Sequence changes in a minibinder against a DUF814 domain-containing protein

The target is a DUF814 domain-containing protein from Gemmatimonadota, and the sequence used here may be one domain of it: MDIWVGRGAKSNDQLTFRESAPDDVWLHARGAAGAHVVLRWSQAERPPATDLEEAALLAAWHSRARGSAVVPVDWTRRKYVRKPRGSAPGLVVVMRADTIMARPDPISERRLRSGW
The binder is a 67-residue minibinder, and its starting sequence is: SEREAFLEALSAYLDEEDGFSLAALRAYVLEQPELEDPEASIEFFEENIEVSEDGTITWRGASLKDQ

The predicted pose of the binder on its target:
């Protein structure tokens, strides 16, 4: 499963709005500055739990919250992520989301790195 | 439902207006005939948003399970 991680505000916008499909899964650590993460799962059913958990770990690790033992990560379909016209890079409005709890650690992140 | 009507109004606001502000959203929503209580909907939205340090705004008034 392909997991893509943005590398800054402009990279986040490009990943989210130019390189993702509407039904791909989008993730971001709640309340923290952090990467937009896209799980390339463009199917109507919920993604496999393990893929969702791995993407959430990456979102938590690539955020200012990664020092916490547990990080709430919001996830949604990319089509529910909206970019207000003229807004600053990285600013989005998420219209629907659920939350998954992530436990960021460097060993798990290193294992997943080969997929991005 | 009133929640779904609000989501449609929010979506239309984002399509039609530049930028995002709660004051402008409130003014837009008060003009939408599909909402029975637009002031309550705006108050609920304002009470249930999370603003991240990087400016990302997430509203938790609707979940993916509501589809």
Every structure and every effect on binding described here is computed, not measured, and may be mistaken.

The first candidate carries the mutation R60H in the starting design, which serves as the first reference. Position 60 lies in the loop that follows the binder's second strand. There, the binder's Arg60 sits close to the target's Arg30, so two positive charges face each other without a compensating partner. The mutation is predicted to be beneficial, and R60H is carried into the reference. In the new model, the binder's His60 forms a hydrogen bond with the target's Arg30, while the binder's Gln67 no longer packs on the target's Tyr80. Relief of the charge repulsion probably explains the gain.

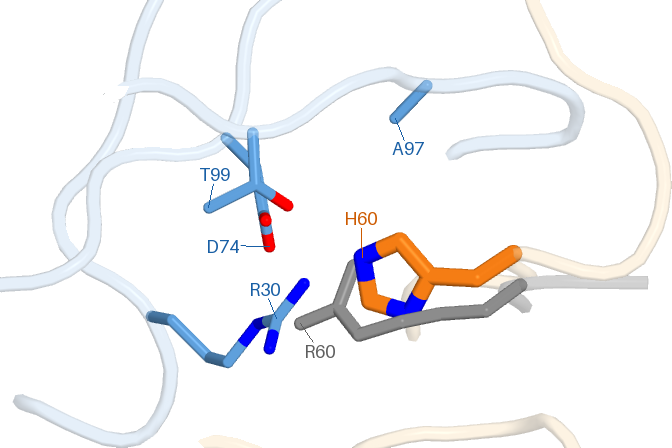
Close-up of R60H, with the old side chain in gray, the new one in orange and the target's residues, including Arg30 and Asp74, in blue. Here and below, any dashes link polar atoms that lie close in one sampled model; the text counts only contacts that most of the models share.

The next candidate places L64E in the C-terminal loop of the binder. In the reference, the binder's Leu64 packs against the target's Trp75, Thr76, Tyr80, Arg96 and Asp98, and its backbone hydrogen-bonds to Asp98. This candidate is a poorer predicted binder, and the reference is unchanged. The new Glu64 turns to the target's Arg77, where it forms a salt bridge, but the former contacts are gone. Elsewhere, the binder's Glu4 loses its salt bridge with the target's Arg96, and the backbone pairing of the binder's Ala62 with the target's Ala97 disappears. One new salt bridge apparently does not repay the lost packing.

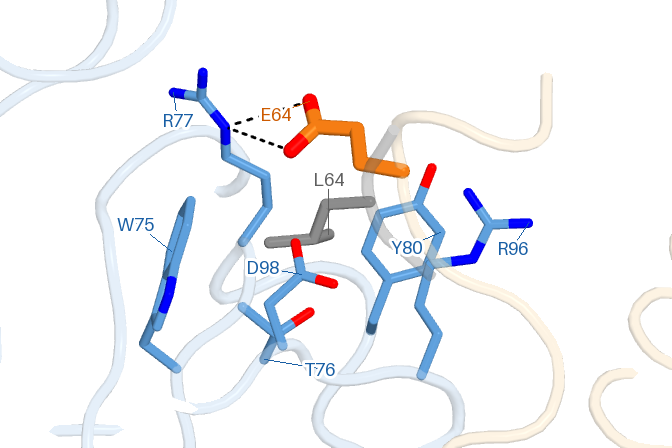
Close-up of L64E, with the target's Trp75, Thr76, Arg77, Tyr80, Arg96 and Asp98.

E17Q changes the loop just after the binder's first helix. Glu17 makes only marginal contact with the target's Arg85, although the two carry opposite charges. Replacing it is predicted to be neutral, and the reference stands. Gln17 touches Arg85 just as lightly, so removing the negative charge probably matters little because the original side chain is not firmly engaged.

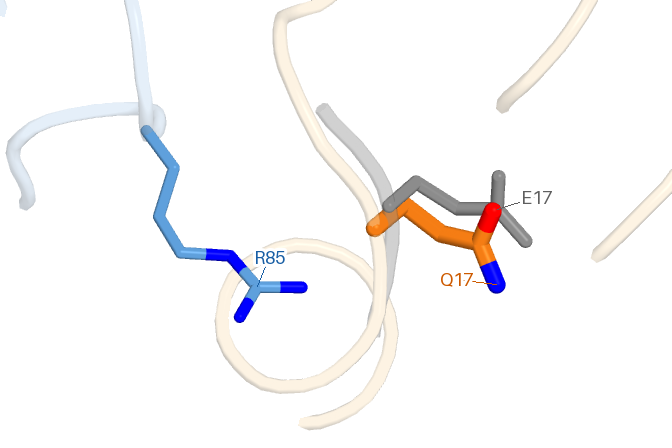
Close-up of E17Q, with the target's Arg85.

One residue earlier, at the end of the binder's first helix, the mutation E16D shortens an acidic side chain by one carbon. The binder's Glu16 contacts the target's Arg85 through a backbone hydrogen bond. The predicted effect is again neutral, and the mutation is not carried forward. Asp16 keeps the same backbone hydrogen bond, and the binder's His60 now also packs on the target's Arg30. Since the contact at position 16 comes from the backbone, a change of side chain that retains the charge would be expected to have little effect.

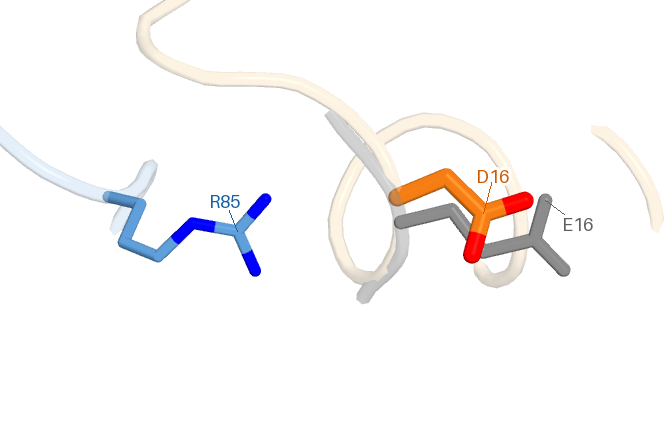
Close-up of E16D, with the target's Arg85.

S11Y replaces a small polar residue in the binder's first helix with a large aromatic one. Ser11 hydrogen-bonds to the target's Arg82 through both its backbone and its side chain. The mutation is predicted to be strongly deleterious, and the reference keeps Ser11. The model does not settle on a reliable placement for this candidate, so its contacts cannot explain the result. The size of tyrosine is a possible cause, but only that.

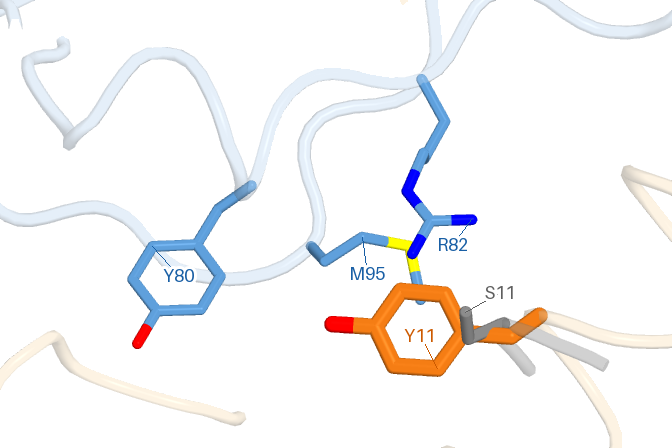
Close-up of S11Y, with the target's Tyr80, Arg82 and Met95.

T56V lies in the binder's second strand, which pairs with the strand of the target that contains Val92, Val93 and Val94. The binder's Thr56 hydrogen-bonds to the backbone of the target's Gly90 and packs on Val92. The exchange of its hydroxyl for a methyl group is predicted to strengthen binding, and T56V joins the reference. Val56 packs on the target's His28 and Val92, and the neighbouring Gly55 of the binder gains a backbone pairing with Val92. Some contacts of the binder's Glu53 with the target's Gly31, Ala32 and Ala33 are lost. A fully nonpolar side chain seems to suit the surface beside Val92 better than a hydroxyl does.

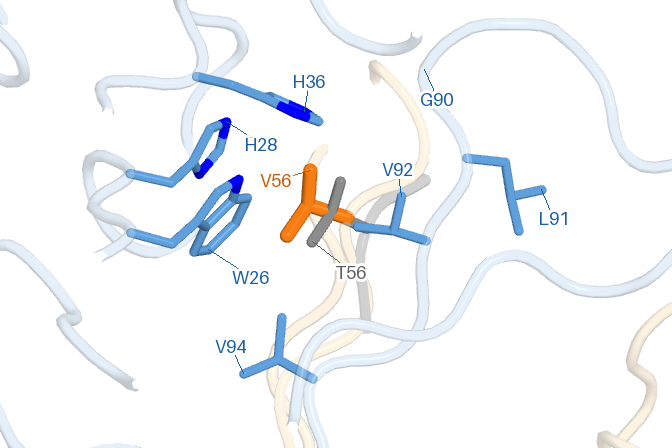
Close-up of T56V, with the target's Trp26, His28, His36, Gly90, Leu91, Val92 and Val94.

The mutation L64P returns to the C-terminal loop, where the reference's Leu64 packs on the target's Trp75, Thr76, Tyr80 and Asp98 and hydrogen-bonds to Asp98 through its backbone. This candidate is predicted to bind less well than the reference, which therefore retains leucine. Pro64 packs only on the target's Ala97 and Asp98. The binder's Ala62 and Ser63 also lose their backbone hydrogen bonds to Ala97 and Arg96. Proline has no backbone NH to offer and a smaller side chain than leucine, which may account for part of the loss.

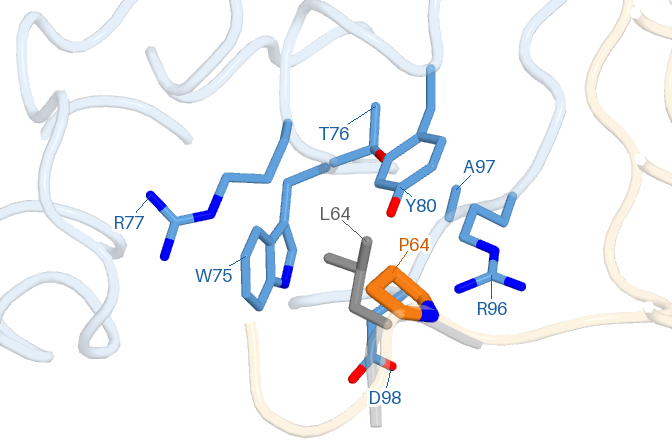
Close-up of L64P, with the target's Trp75, Thr76, Arg77, Tyr80, Arg96, Ala97 and Asp98.

W59Y exchanges one aromatic residue for another at the end of the binder's second strand. Trp59 pairs with the target's Val94 through its backbone, but its side chain has no recorded contact with the target. The candidate is a better predicted binder, and W59Y enters the reference. Tyr59 keeps the backbone pairing and additionally packs on the target's Met95, while the binder's Leu64 gains packing on Arg96. The smaller ring probably fits more easily beside Met95.

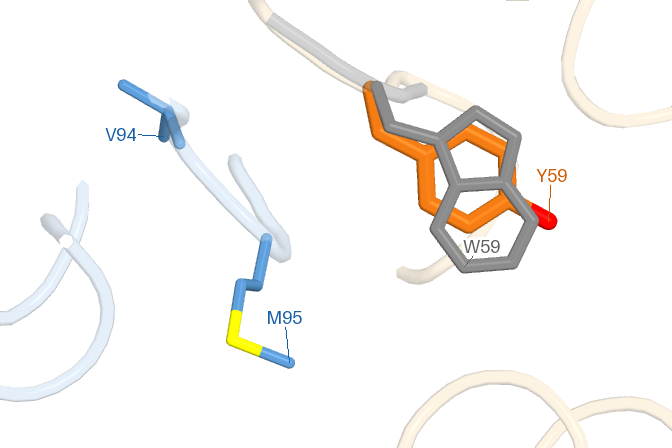
Close-up of W59Y, with the target's Val94 and Met95.

At the same position, Y59S removes the aromatic ring altogether. In the reference, the binder's Tyr59 pairs with the backbone of the target's Val94 and packs on Met95. Its replacement is predicted to weaken binding, and tyrosine stays. The listed contacts of Ser59 are the same as those of Tyr59, so they do not show where the loss arises. Serine does, however, offer much less surface to Met95, which is a plausible reason.

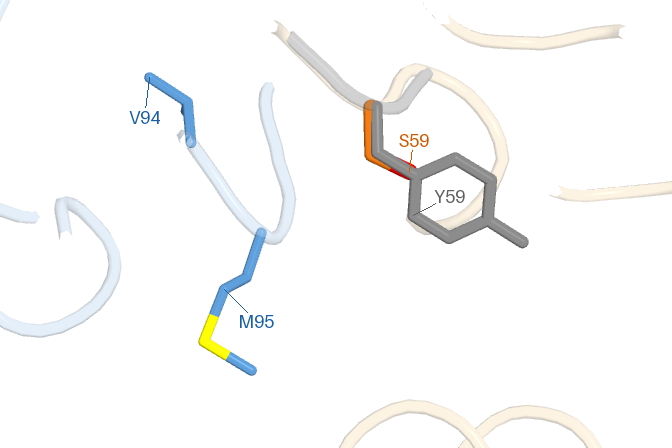
Close-up of Y59S, with the target's Val94 and Met95.

S11Y is then examined again, now in a reference that contains His60, Val56 and Tyr59. Here, the binder's Ser11 hydrogen-bonds to the target's Arg82 through backbone and side chain and also packs on Met95. The mutation is once more predicted to be deleterious, and Ser11 is kept. This time the side chain is placed: Tyr11 packs on the target's Arg82 and Met95, but both hydrogen bonds to Arg82 are lost. The binder's Leu7 also loses its packing on Met95, which suggests that the bulky ring displaces its neighbour.

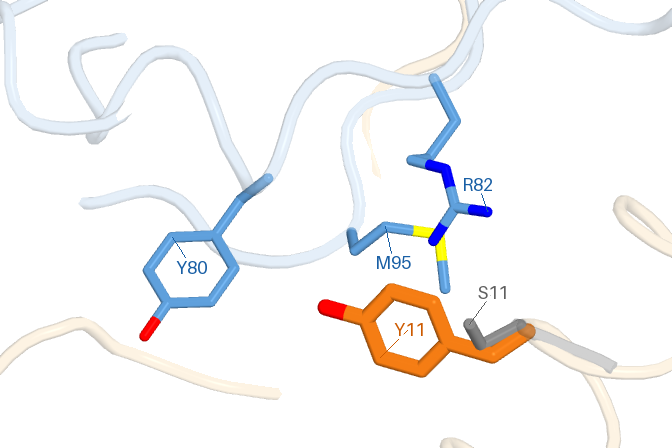
Close-up of S11Y in the later reference, with the target's Tyr80, Arg82 and Met95.

A triple candidate, F44D/L64P/K65E, combines one mutation away from the interface with two in the C-terminal loop. The binder's Phe44, in its third helix, and Lys65 have no steady contact with the target, whereas Leu64 packs on Trp75, Thr76, Tyr80, Arg96 and Asp98 and hydrogen-bonds to Asp98 through its backbone. The combination is predicted to be beneficial, and all three mutations are carried forward. Pro64 now packs on the same five target residues and on Ala97. Glu65 forms a salt bridge with the target's Arg46 and packs on Trp75, although it lies near the like charge of Asp98. Asp44 still touches nothing. The new salt bridge is a likely contributor, but the three effects are not separated, and L64P alone is unfavourable in an earlier reference.

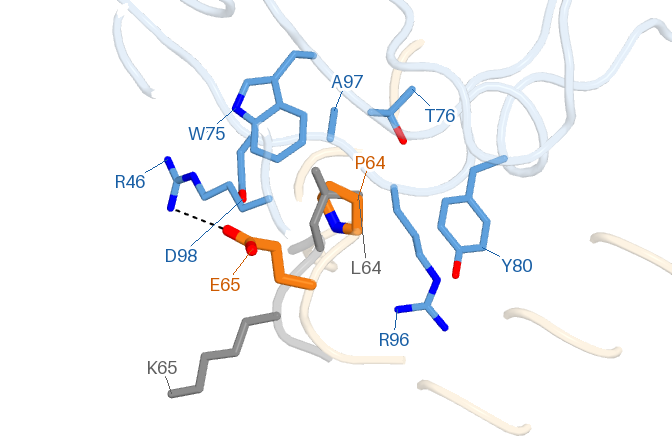
Close-up of L64P and K65E from the triple candidate, with the target's Arg46, Trp75, Thr76, Tyr80, Arg96, Ala97 and Asp98.

I57V trims a methylene group from the middle of the binder's second strand. Ile57 pairs through its backbone with the target's Val92 and Val94 and packs on Val93. The change is predicted to be neutral, and isoleucine remains in the reference. Val57 preserves every one of these contacts, as might be expected of a side chain so similar in shape and polarity.

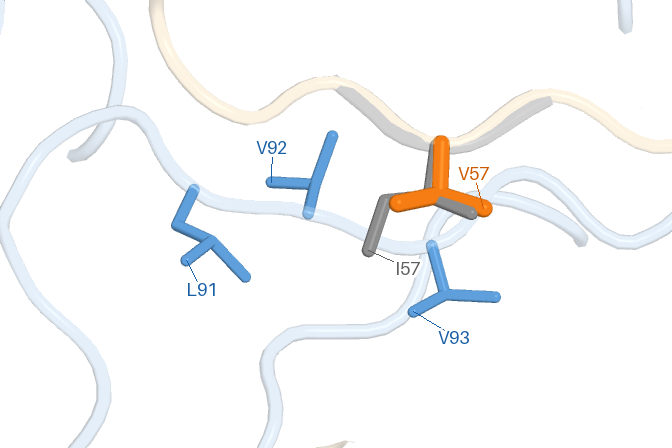
Close-up of I57V, with the target's Leu91, Val92 and Val93.

Another triple candidate, L10F/G19D/P64T, alters three separate contact points. In the binder's first helix, Leu10 packs on the target's Met95; in the following loop, Gly19 pairs with the backbone of Arg85; and Pro64 packs on Trp75, Thr76, Tyr80, Arg96, Ala97 and Asp98. Together, the mutations are predicted to be strongly deleterious, and none is kept. Phe10 packs on the target's Val93 and Met95, but Asp19 loses the backbone pairing with Arg85. Thr64 gains hydrogen bonds with Trp75 and Asp98 but packs only on Trp75 and Thr76. Reduced packing and the lost pairing may both contribute, and the candidate does not show which mutation is responsible.

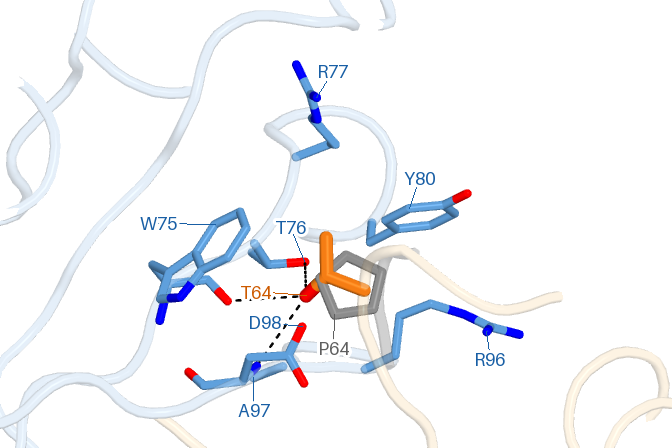
Close-up of P64T from the triple candidate, with the target's Trp75, Thr76, Arg77, Tyr80, Arg96, Ala97 and Asp98.

P64K tests position 64 on its own, replacing the same broadly packed proline with a long, positively charged side chain. Predicted binding is much weaker, and Pro64 is retained. Lys64 finds no steady contact with the target. The binder also loses the salt bridge from Glu4 to the target's Arg96 and the backbone hydrogen bonds of Ala62 and Ser63 to Ala97 and Arg96. A flexible charged chain is probably a poor substitute for compact nonpolar packing here.

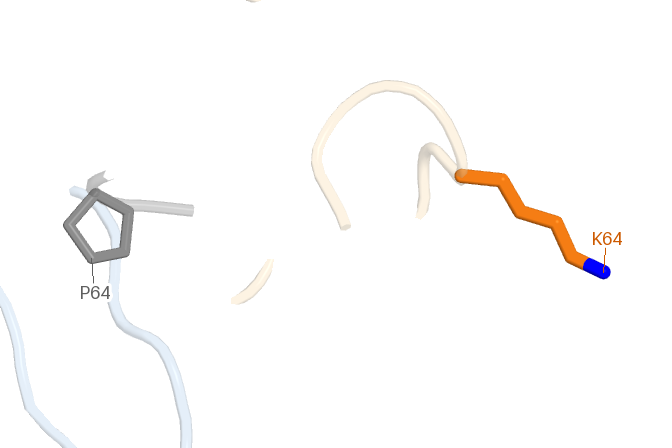
Close-up of P64K, with the old binder laid onto the new pose and no target residue close enough to be drawn.

D15H removes an acidic residue from the binder's first helix, where Asp15 forms a salt bridge with the target's Arg82. Despite this, the mutation is predicted to be neutral, and the reference is unchanged. His15 loses the salt bridge, and its backbone hydrogen-bonds to the target's Arg85 instead. The new bond may offset the loss, but the contacts do not settle the matter.

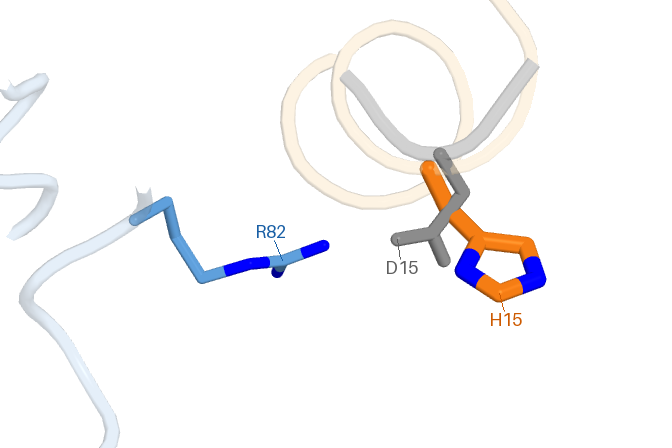
Close-up of D15H, with the target's Arg82.

F20L affects the loop after the binder's first helix, where Phe20 packs on the target's Pro84 and Val93. The candidate is a far poorer predicted binder, and Phe20 remains. Leu20 only grazes Val93 and no longer reaches Pro84. Contacts farther away, from the binder's His60, Ala62 and Ser63, are lost as well. The smaller, non-aromatic side chain probably leaves this nonpolar patch poorly covered.

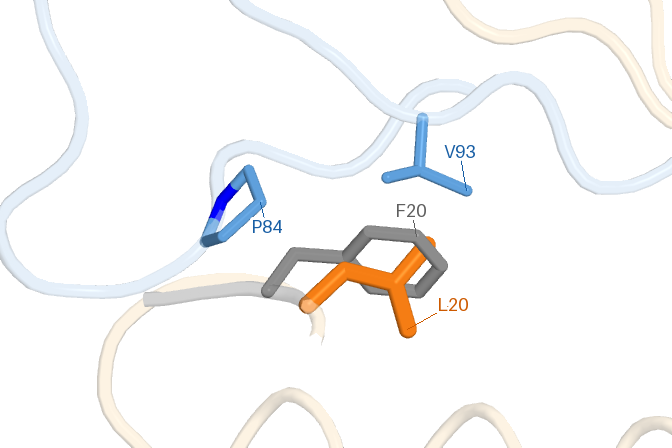
Close-up of F20L, with the target's Pro84 and Val93.

E17S revisits the loop position at which the binder's Glu17 lightly touches the target's Arg85. It is predicted to be neutral, and glutamate stays in the reference. Ser17 makes an equally faint contact. As with glutamine, neither the charge nor the length of the side chain appears to matter much.

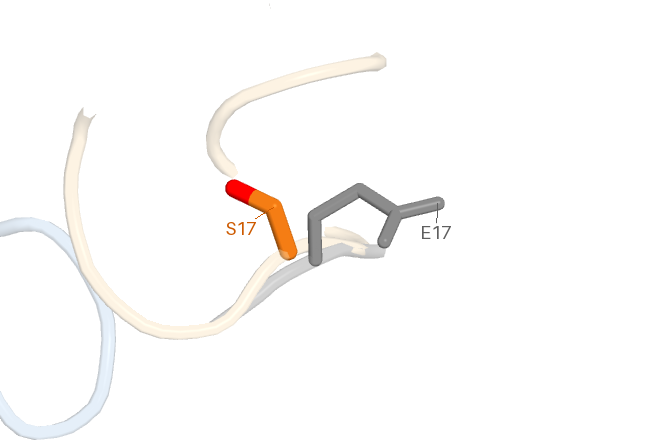
Close-up of E17S, with no target residue close enough to be drawn.

The best design overall is thus the reference that contains F44D, T56V, W59Y, R60H, L64P and K65E, and it is predicted to bind far better than the starting design. Its sequence is: SEREAFLEALSAYLDEEDGFSLAALRAYVLEQPELEDPEASIEDFEENIEVSEDGVITYHGASPEDQ

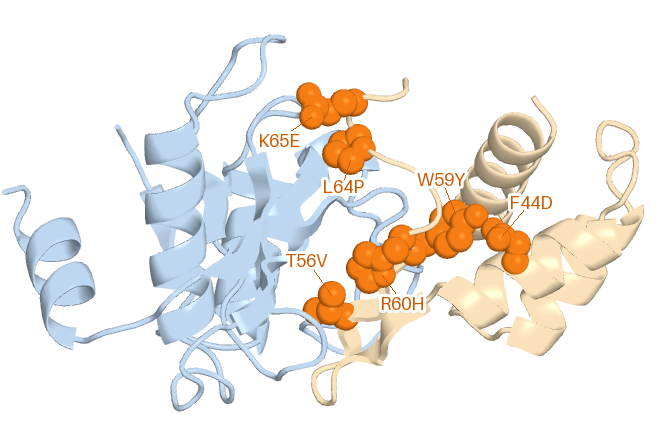
The whole final complex, with the target in pale blue, the binder in pale orange and the side chains that differ from the start as orange spheres.

Taken together, the predictions favor a binder that covers the target's nonpolar surfaces closely and meets its many arginines with acidic or hydrogen-bonding groups. In the second strand, position 56 favors valine over threonine beside Val92, position 57 accepts either isoleucine or valine, and position 59 favors tyrosine over both tryptophan and serine near Met95. Position 20 favors phenylalanine against Pro84 and Val93. Position 11 favors a small serine beside Arg82, since tyrosine is unfavourable in both references tested.

Near Arg30, histidine is favored over arginine at position 60. Position 64 favors a compact nonpolar side chain: glutamate and lysine are each unfavourable alone, while threonine is tested only in a combination. Proline at this position is favored only together with F44D and K65E, so its own value remains uncertain, as does that of Glu65 opposite Arg46. Positions 15, 16 and 17 tolerate the changes tried, which suggests that an acidic residue near an arginine is not always essential. The predictions advise against adding positive charge next to the target's arginines, placing bulk at position 11, and giving up nonpolar packing at positions 20 and 64 for a smaller or charged side chain.